# Side-chain requirements of a minibinder against a PemK/MazF toxin

The target was a type II toxin-antitoxin system toxin of the PemK/MazF family from *Pedobacter*, possibly a single domain of the full protein. Its binding site spanned strands, loops and a short helical stretch, and mixed hydrophobic side chains with charged groups and exposed backbone.

Target sequence: MPAYKRGDVLLVYFPFSDDPNQSKLRPAVLLEDSIDDHIVVKCTKTDVSKYGPCIKVNKGSSEYEDMGLWEPTYISITETAELKKHDIHSYLGECPESLIDKIDELCEKHKKGN

Starting binder, a helical protein of 91 residues: DRERRRRRLKEARRLGQELYDRYRAEGLSELEAVLAAFDDLARQPAFDEEELMALFAAAIAWLDDDDEPNPPEFERLMRRFLERYRELRRR

In silico complex, binder last:
């Protein structure tokens, strides 16, 4: 069974925060991969920039091509989930290293309240 | 062979988007265009079942409402495309 790695873009059953027994299949970026836990950050087509920090991935960009995205996507920095192996549907692509570093920086900055 | 798989996925996605855009320009609805594009991709022997099912799932999930669970027809579309793929690839 192939291991996933940090920066992979996965199609996952991402749980709703207000009802975690329900989920929606969507792309997510893998931030941490351990035997029992997979920490991912949500990708959404909804413009969430007015609600929190996010990174927009434009159609036609090099990262868009590498990530296996179908349409313009926002990486929603504050929306993370801890997934089990069975929540992961499939592999779509990967983030370039520079984008992973930016995600980390924004997540760190958000935690410190700056 | 992670790299070969990655290259195939990237190529399939690029071609699929190009076909989708063409069908949309011809007047097909979003769903019709996805279905037509993936029929064309399924005829390409270079792309395998797992790769096309992943991309198809991503494409039809994109069409769904962001704030709602996947509707019941999502699973029916997945099953129908898998059956269609196997029919188009029969030797």
């Amino acid at each position: 069974m192939p291991a996933y790695k940090r920066g992979d873009v996965l199609l996952v059953y991402f749980p709703f925060s207000d009802d975690p027994n329900q989920s929606k299949l969507r792309p997510a970026v893998l931030l941490e991969d351990s035997i029992d836990d997979h920490i991912v950050v949500k990708c959404t087509k909804t413009d969430v920039s007015k609600y929190g920090p996010c990174i927009k991935v434009n159609k036609g960009s090099s990262e868009y091509e590498d990530m296996g995205l179908w349409e313009p996507t926002y990486i929603s920095i504050t929306e993370t989930a801890e997934l089990k192996k069975h929540d992961i549907h499939s592999y779509l692509g990967e983030c370039p290293e520079s984008l992973i570093d930016k995600i980390d920086e924004l997540c760190e900055k958000h935690k410190k309240g700056n | 062979d992670r790299e070969r798989r990655r290259r195939r996925l990237k190529e399939a996605r690029r071609l699929g988007q190009e076909l989708y855009d063409r069908y949309r320009a011809e007047g097909l609805s979003e769903l019709e265009a996805v279905l037509a594009a993936f029929d064309d991709l399924a005829r390409q022997p270079a792309f395998d079942e797992e790769e096309l099912m992943a991309l198809f799932a991503a494409a039809i999930a994109w069409l769904d409402d962001d704030d709602e669970p996947n509707p019941p027809e999502f699973e029916r579309l997945m099953r129908r495309f898998l059956e269609r793929y196997r029919e188009l690839r029969r030797r």

All structures and binding effects described here were computed, and none was measured. Each round compared a variant with the parent sequence, the best design up to that point.

## Round 1: D65W/D66E

Both mutations lay in the binder's loop after helix 3. D65 hydrogen-bonded to target K24 through the backbone, while D66 formed a salt bridge with target R26 and hydrogen bonds with T44 and T46. The variant ranked lower and was dropped. W65 kept the backbone bond and E66 the salt bridge, but the bond to target T46 disappeared. Glutamate may be too long for this polar site, although the tryptophan could also have contributed.

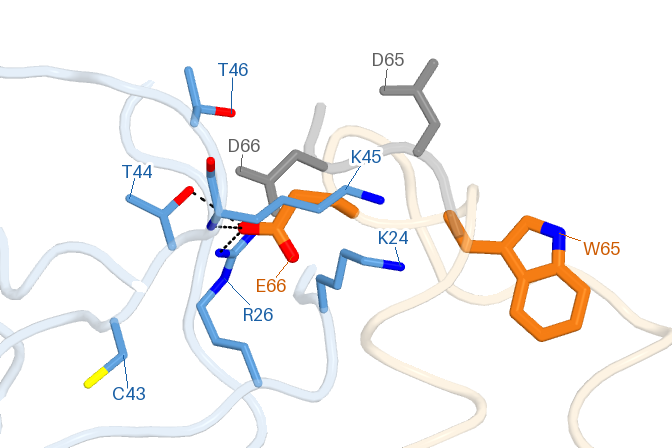
Binder mutations D65W/D66E beside target K24, R26 and T44 to T46, with old side chains in gray, new ones in orange and target residues in blue. Dashes in these pictures mark polar contacts in a single prediction; some don't hold up in repeat predictions, and the text doesn't count them.

## Round 2: L9F/W62Y

Binder L9, in helix 1, rested against target Y91, and W62, in helix 3, against target K45, W70 and E71. The pair was predicted to impair binding and was not kept. Y62 preserved the tryptophan's contacts, whereas F9 shifted to target L92 and binder R5 also lost Y91. This suggested that the bulkier ring disturbed the seating of helix 1.

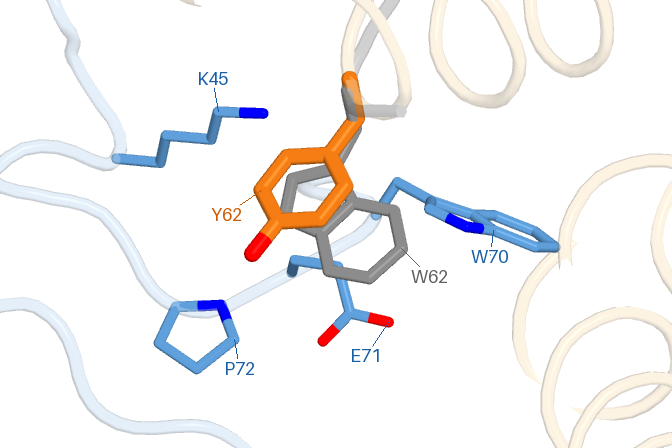
Binder W62Y near target K45, W70 and E71.

## Round 3: K10L/R14N

In binder helix 1, K10 lay against target E65 and paired with target D66; R14 had no lasting partner. The prediction was essentially unchanged, so the parent sequence stayed. Both new residues only grazed target E65. The salt bridge was apparently dispensable, or was offset by new hydrogen bonds from binder R13 and Q17.

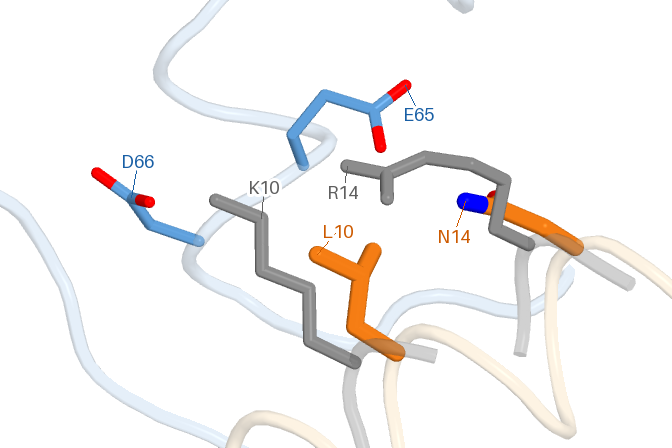
Binder K10L/R14N near target E65 and D66.

## Round 4: R5Q/L9V

Binder R5 and L9, a turn apart in helix 1, both leaned on target Y91. The variant was expected to be a weaker binder and was set aside. Q5 scarcely reached Y91, and V9 only brushed target L92. The shorter side chains probably left this hydrophobic patch poorly covered.

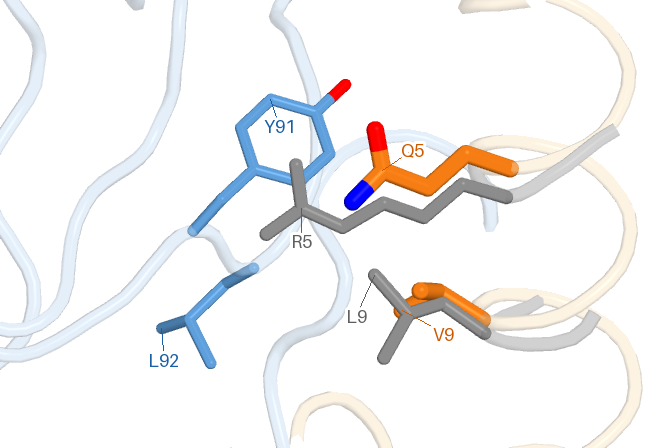
Binder R5Q/L9V near target Y91 and L92.

## Round 5: A61E/W62H

In binder helix 3, A61 lightly touched target K24 and L25, while W62 covered target K45, W70 and E71. The variant came out level in the prediction and was not adopted. E61 gained a salt bridge with target K24. H62 kept the backbone bond to target K45 but packed only against E71. Either gain and loss cancelled, or the large ring had contributed little.

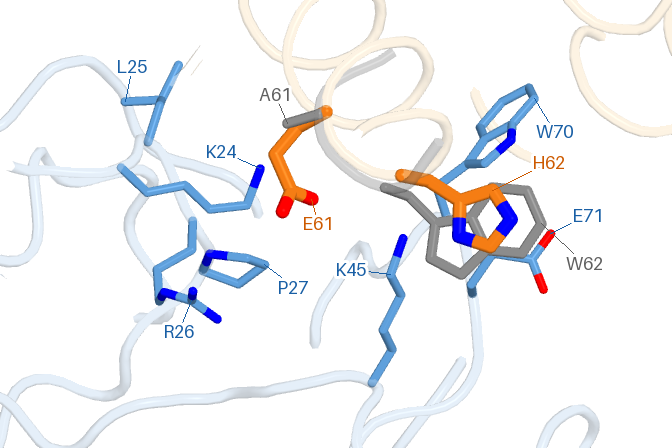
Binder A61E/W62H near target K24, L25, K45, W70 and E71.

## Round 6: A61R/D66G

These mutations replaced binder A61, at the edge of target K24 and L25, and binder D66, the partner of target R26, T44 and T46. The variant ranked far lower and was discarded. G66 made only backbone bonds, its loop neighbors lost theirs, and R61 brought a positive charge close to target K24. Both the missing carboxylate and charge repulsion were plausible causes.

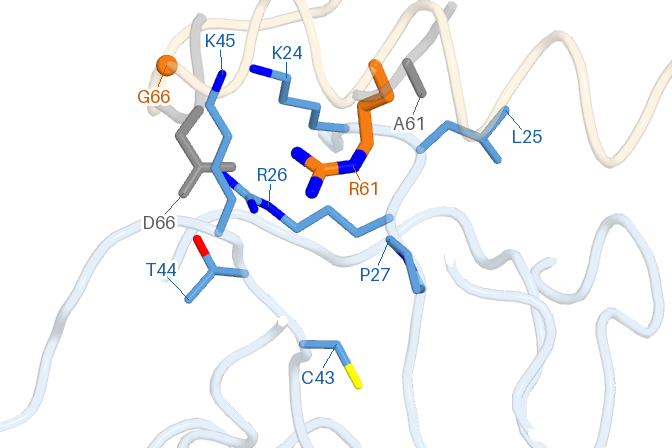
Binder A61R/D66G near target K24, L25, R26, T44 and K45.

## Round 7: R2N/A59T

Binder R2, at the start of helix 1, paired with target D8 and lay against K5. A59, in helix 3, touched target W70. The mutations were expected to hurt and were not retained. N2 found no stable partner, while T59 still met W70. Loss of the salt bridge, or crowding by the branched threonine, could explain the result.

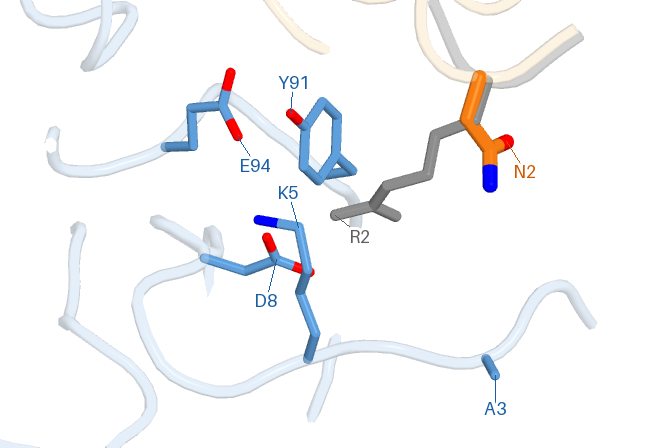
Binder R2N near target K5, D8 and E94.

## Round 8: R5L/N70D

Binder R5 rested on target Y91, and the loop residue N70 lay against target K24 and bonded to the L25 backbone. The variant ranked about equally, leaving the parent sequence in place. L5 still covered Y91. D70 kept the bond to L25 and added a salt bridge with target K24 and a backbone bond with S23. The contacts did not explain why these additions brought no gain.

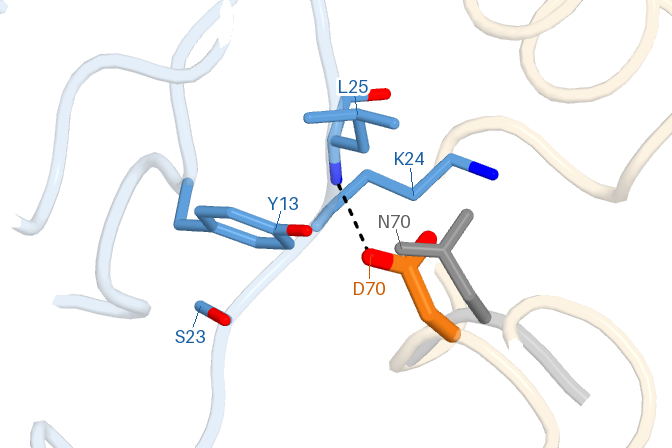
Binder N70D near target S23, K24 and L25.

## Round 9: R2G/R6A

Binder R2 and R6 formed salt bridges from helix 1 to target D8 and E94, respectively. Their replacement came out behind in the prediction and was abandoned. Neither small residue held a contact, and binder R5 left target Y91. The arginines probably tethered this end of the helix to the acidic patch.

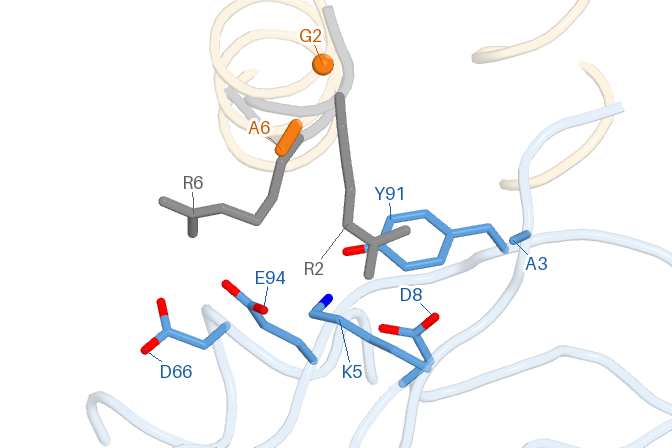
Binder R2G/R6A near target K5, D8, Y91 and E94.

## Round 10: D48S/A58L

Binder D48 sat in a loop with no persistent target contact, and A58, in helix 3, touched target L11 and L92. The variant was expected to be a stronger binder and became the parent sequence. L58 kept both contacts and also reached target P27, L69 and W70, apparently filling a hydrophobic pocket that alanine had left partly empty. S48 remained without a partner, making leucine the likelier cause, though it was not tested alone.

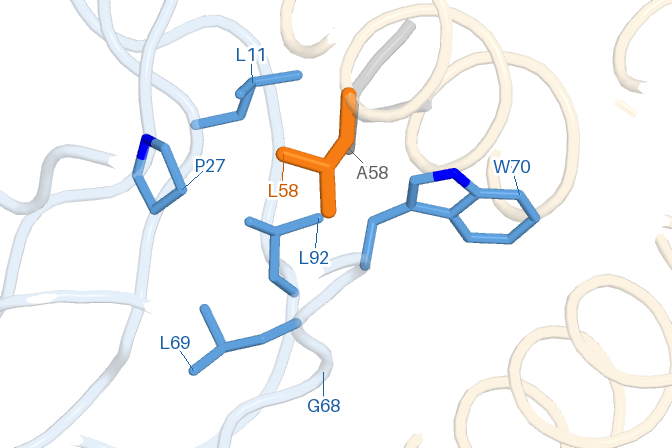
Binder A58L among target L11, P27, L69, W70 and L92.

## Round 11: A54D/D66E

Binder A54, in helix 3, skimmed target L11 and H89 to L92, while binder D66 engaged target R26, T44 and T46. The variant ranked lower and was not pursued. D54 pressed against target S90, and E66 retained only faint contacts. As in round 1, glutamate failed to reproduce the aspartate's network, though a charge beside the hydrophobic pocket may also have been costly.

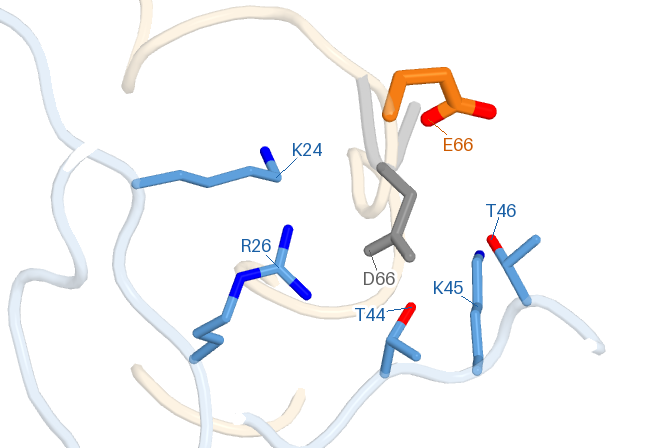
Binder D66E near target R26, T44, K45 and T46.

## Round 12: F38R/A54H

Binder F38, in helix 2, packed against target W70, and A54 lay close to the target strand around S90. The pair was predicted to impair binding severely and was rejected. R38 lost the target altogether. H54 bonded to target S90 and touched L92, but helix 1 lost several contacts. Removing an aromatic partner of W70 and crowding position 54 may both have mattered.

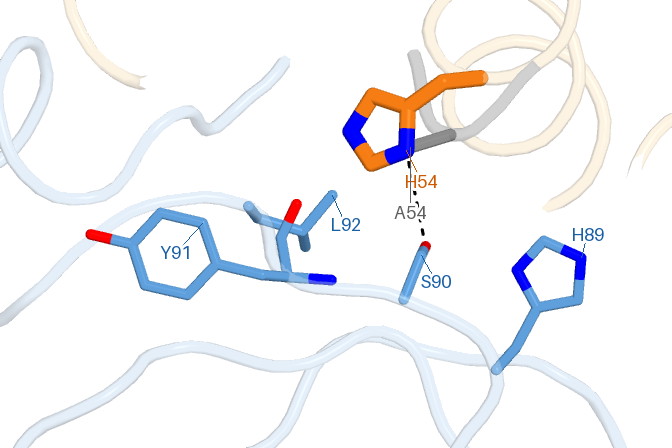
Binder A54H near target H89, S90, Y91 and L92.

## Round 13: R6K/A57R

Binder R6 paired with target E94, and A57, in helix 3, grazed target L11, L25 and H89. The variant came out behind in the prediction, so the parent sequence stood. K6 kept the salt bridge, and R57 packed against target L25 and hydrogen-bonded to H89. Binder N70 lost its packing on target K24, but the contacts otherwise offered little explanation.

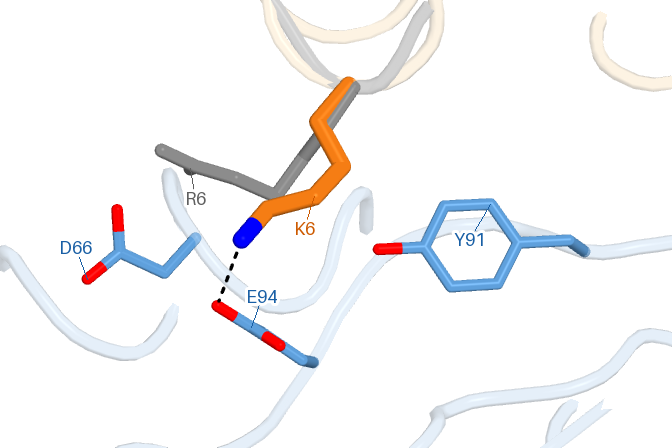
Binder R6K near target Y91 and E94.

## Round 14: A59I/N70L

Binder A59 touched target W70, while binder N70 met target K24 and the L25 backbone. The variant was expected to be a much weaker binder and was dropped. L70, lacking a polar side chain, lost the hydrogen bond. I59 still touched W70, but helix 1 lost contacts with target Y64 and K59. Together with round 7, this suggested little room for branching at binder position 59, although neither round isolated it.

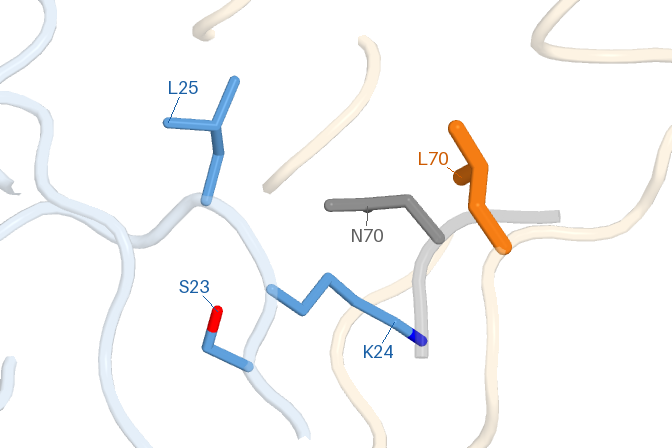
Binder N70L near target S23, K24 and L25.

## Round 15: W62S/M78L

In the parent sequence, binder W62 now packed against target K45 and E71, and M78, in helix 4, brushed target H89. The mutations were expected to help and were carried forward. S62 kept the backbone bond to K45 and hydrogen-bonded to E71, while L78 remained peripheral. Binder D66 gained a bond to the target K45 backbone, and binder E75 one to target Y13. A small hydroxyl side chain may suit this charged edge better than the rings tried earlier, though a role for L78 was not excluded.

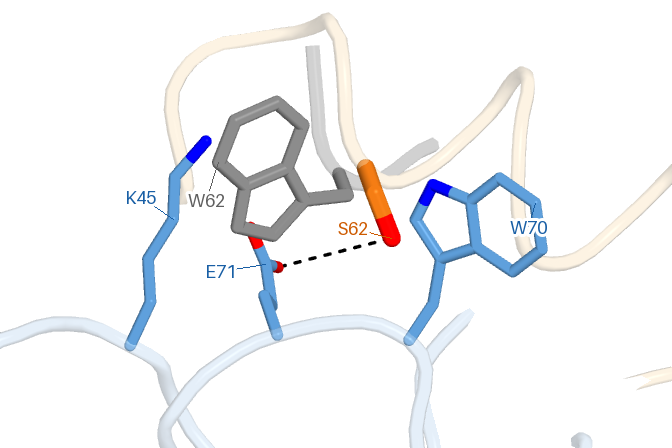
Binder W62S near target K45, W70 and E71.

## Round 16: R5L/M53L

Binder R5 by now had no steady partner, and M53, in helix 3, only skimmed target H89. The pair was predicted to leave binding much the same and was not kept. L5 settled on target Y91 and L53 on H89. These contacts were perhaps too peripheral to matter.

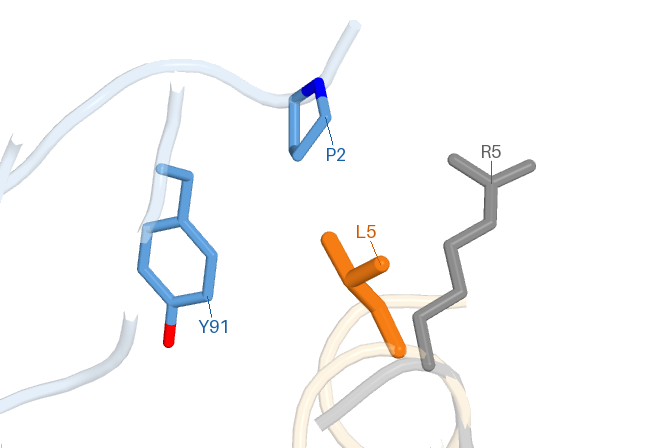
Binder R5L near target P2 and Y91.

## Round 17: K10R/A57G

Binder K10 paired with target D66, and A57 lay loosely against target L11, L25 and H89. The ranking hardly moved, and the parent sequence was retained. R10 preserved the salt bridge, and G57 still grazed L11 and L25. As in round 3, binder position 10 appeared tolerant.

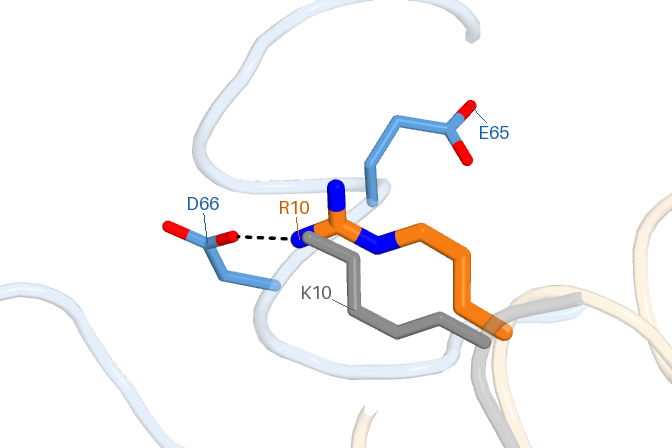
Binder K10R near target E65 and D66.

## The resulting design

The best design came from round 15 and carried D48S/A58L/W62S/M78L. It ranked higher than the starting binder, and its interface was predicted with confidence.

Final sequence: DRERRRRRLKEARRLGQELYDRYRAEGLSELEAVLAAFDDLARQPAFSEEELMALFALAIASLDDDDEPNPPEFERLLRRFLERYRELRRR

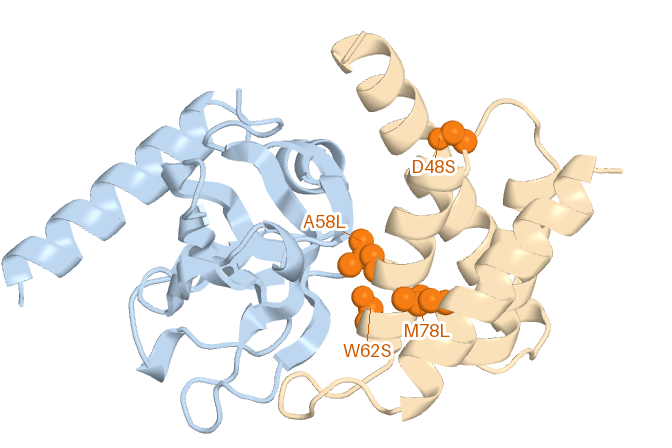
The final complex, with the target in pale blue, the binder in pale orange and side chains that differ from the start as orange spheres.

## What the target wants from a binder

Because mutations came in pairs, preferences at single positions remain inferences. The predictions favor a hydrophobic center, with binder L58 filling the pocket of target L11, P27, L69, W70 and L92. Around it, binder Y20, F38 and A59 meet target W70, and binder L9 covers target Y91 and L92.

At the polar margins, they favor aspartate at binder position 66, facing target R26, T44 and T46, and serine at 62, facing target E71. Binder position 70 suits asparagine or aspartate, which can bond to the target L25 backbone. Arginines at binder positions 2 and 6 complement target D8 and E94, whereas positions 5 and 10 allow more freedom.

The predictions argue against lengthening or removing the side chain of binder D66, enlarging A54 or A59, replacing L9 with valine or phenylalanine, and placing arginine at 38, 57 or 61. Added contacts alone did not reliably raise a design's predicted standing.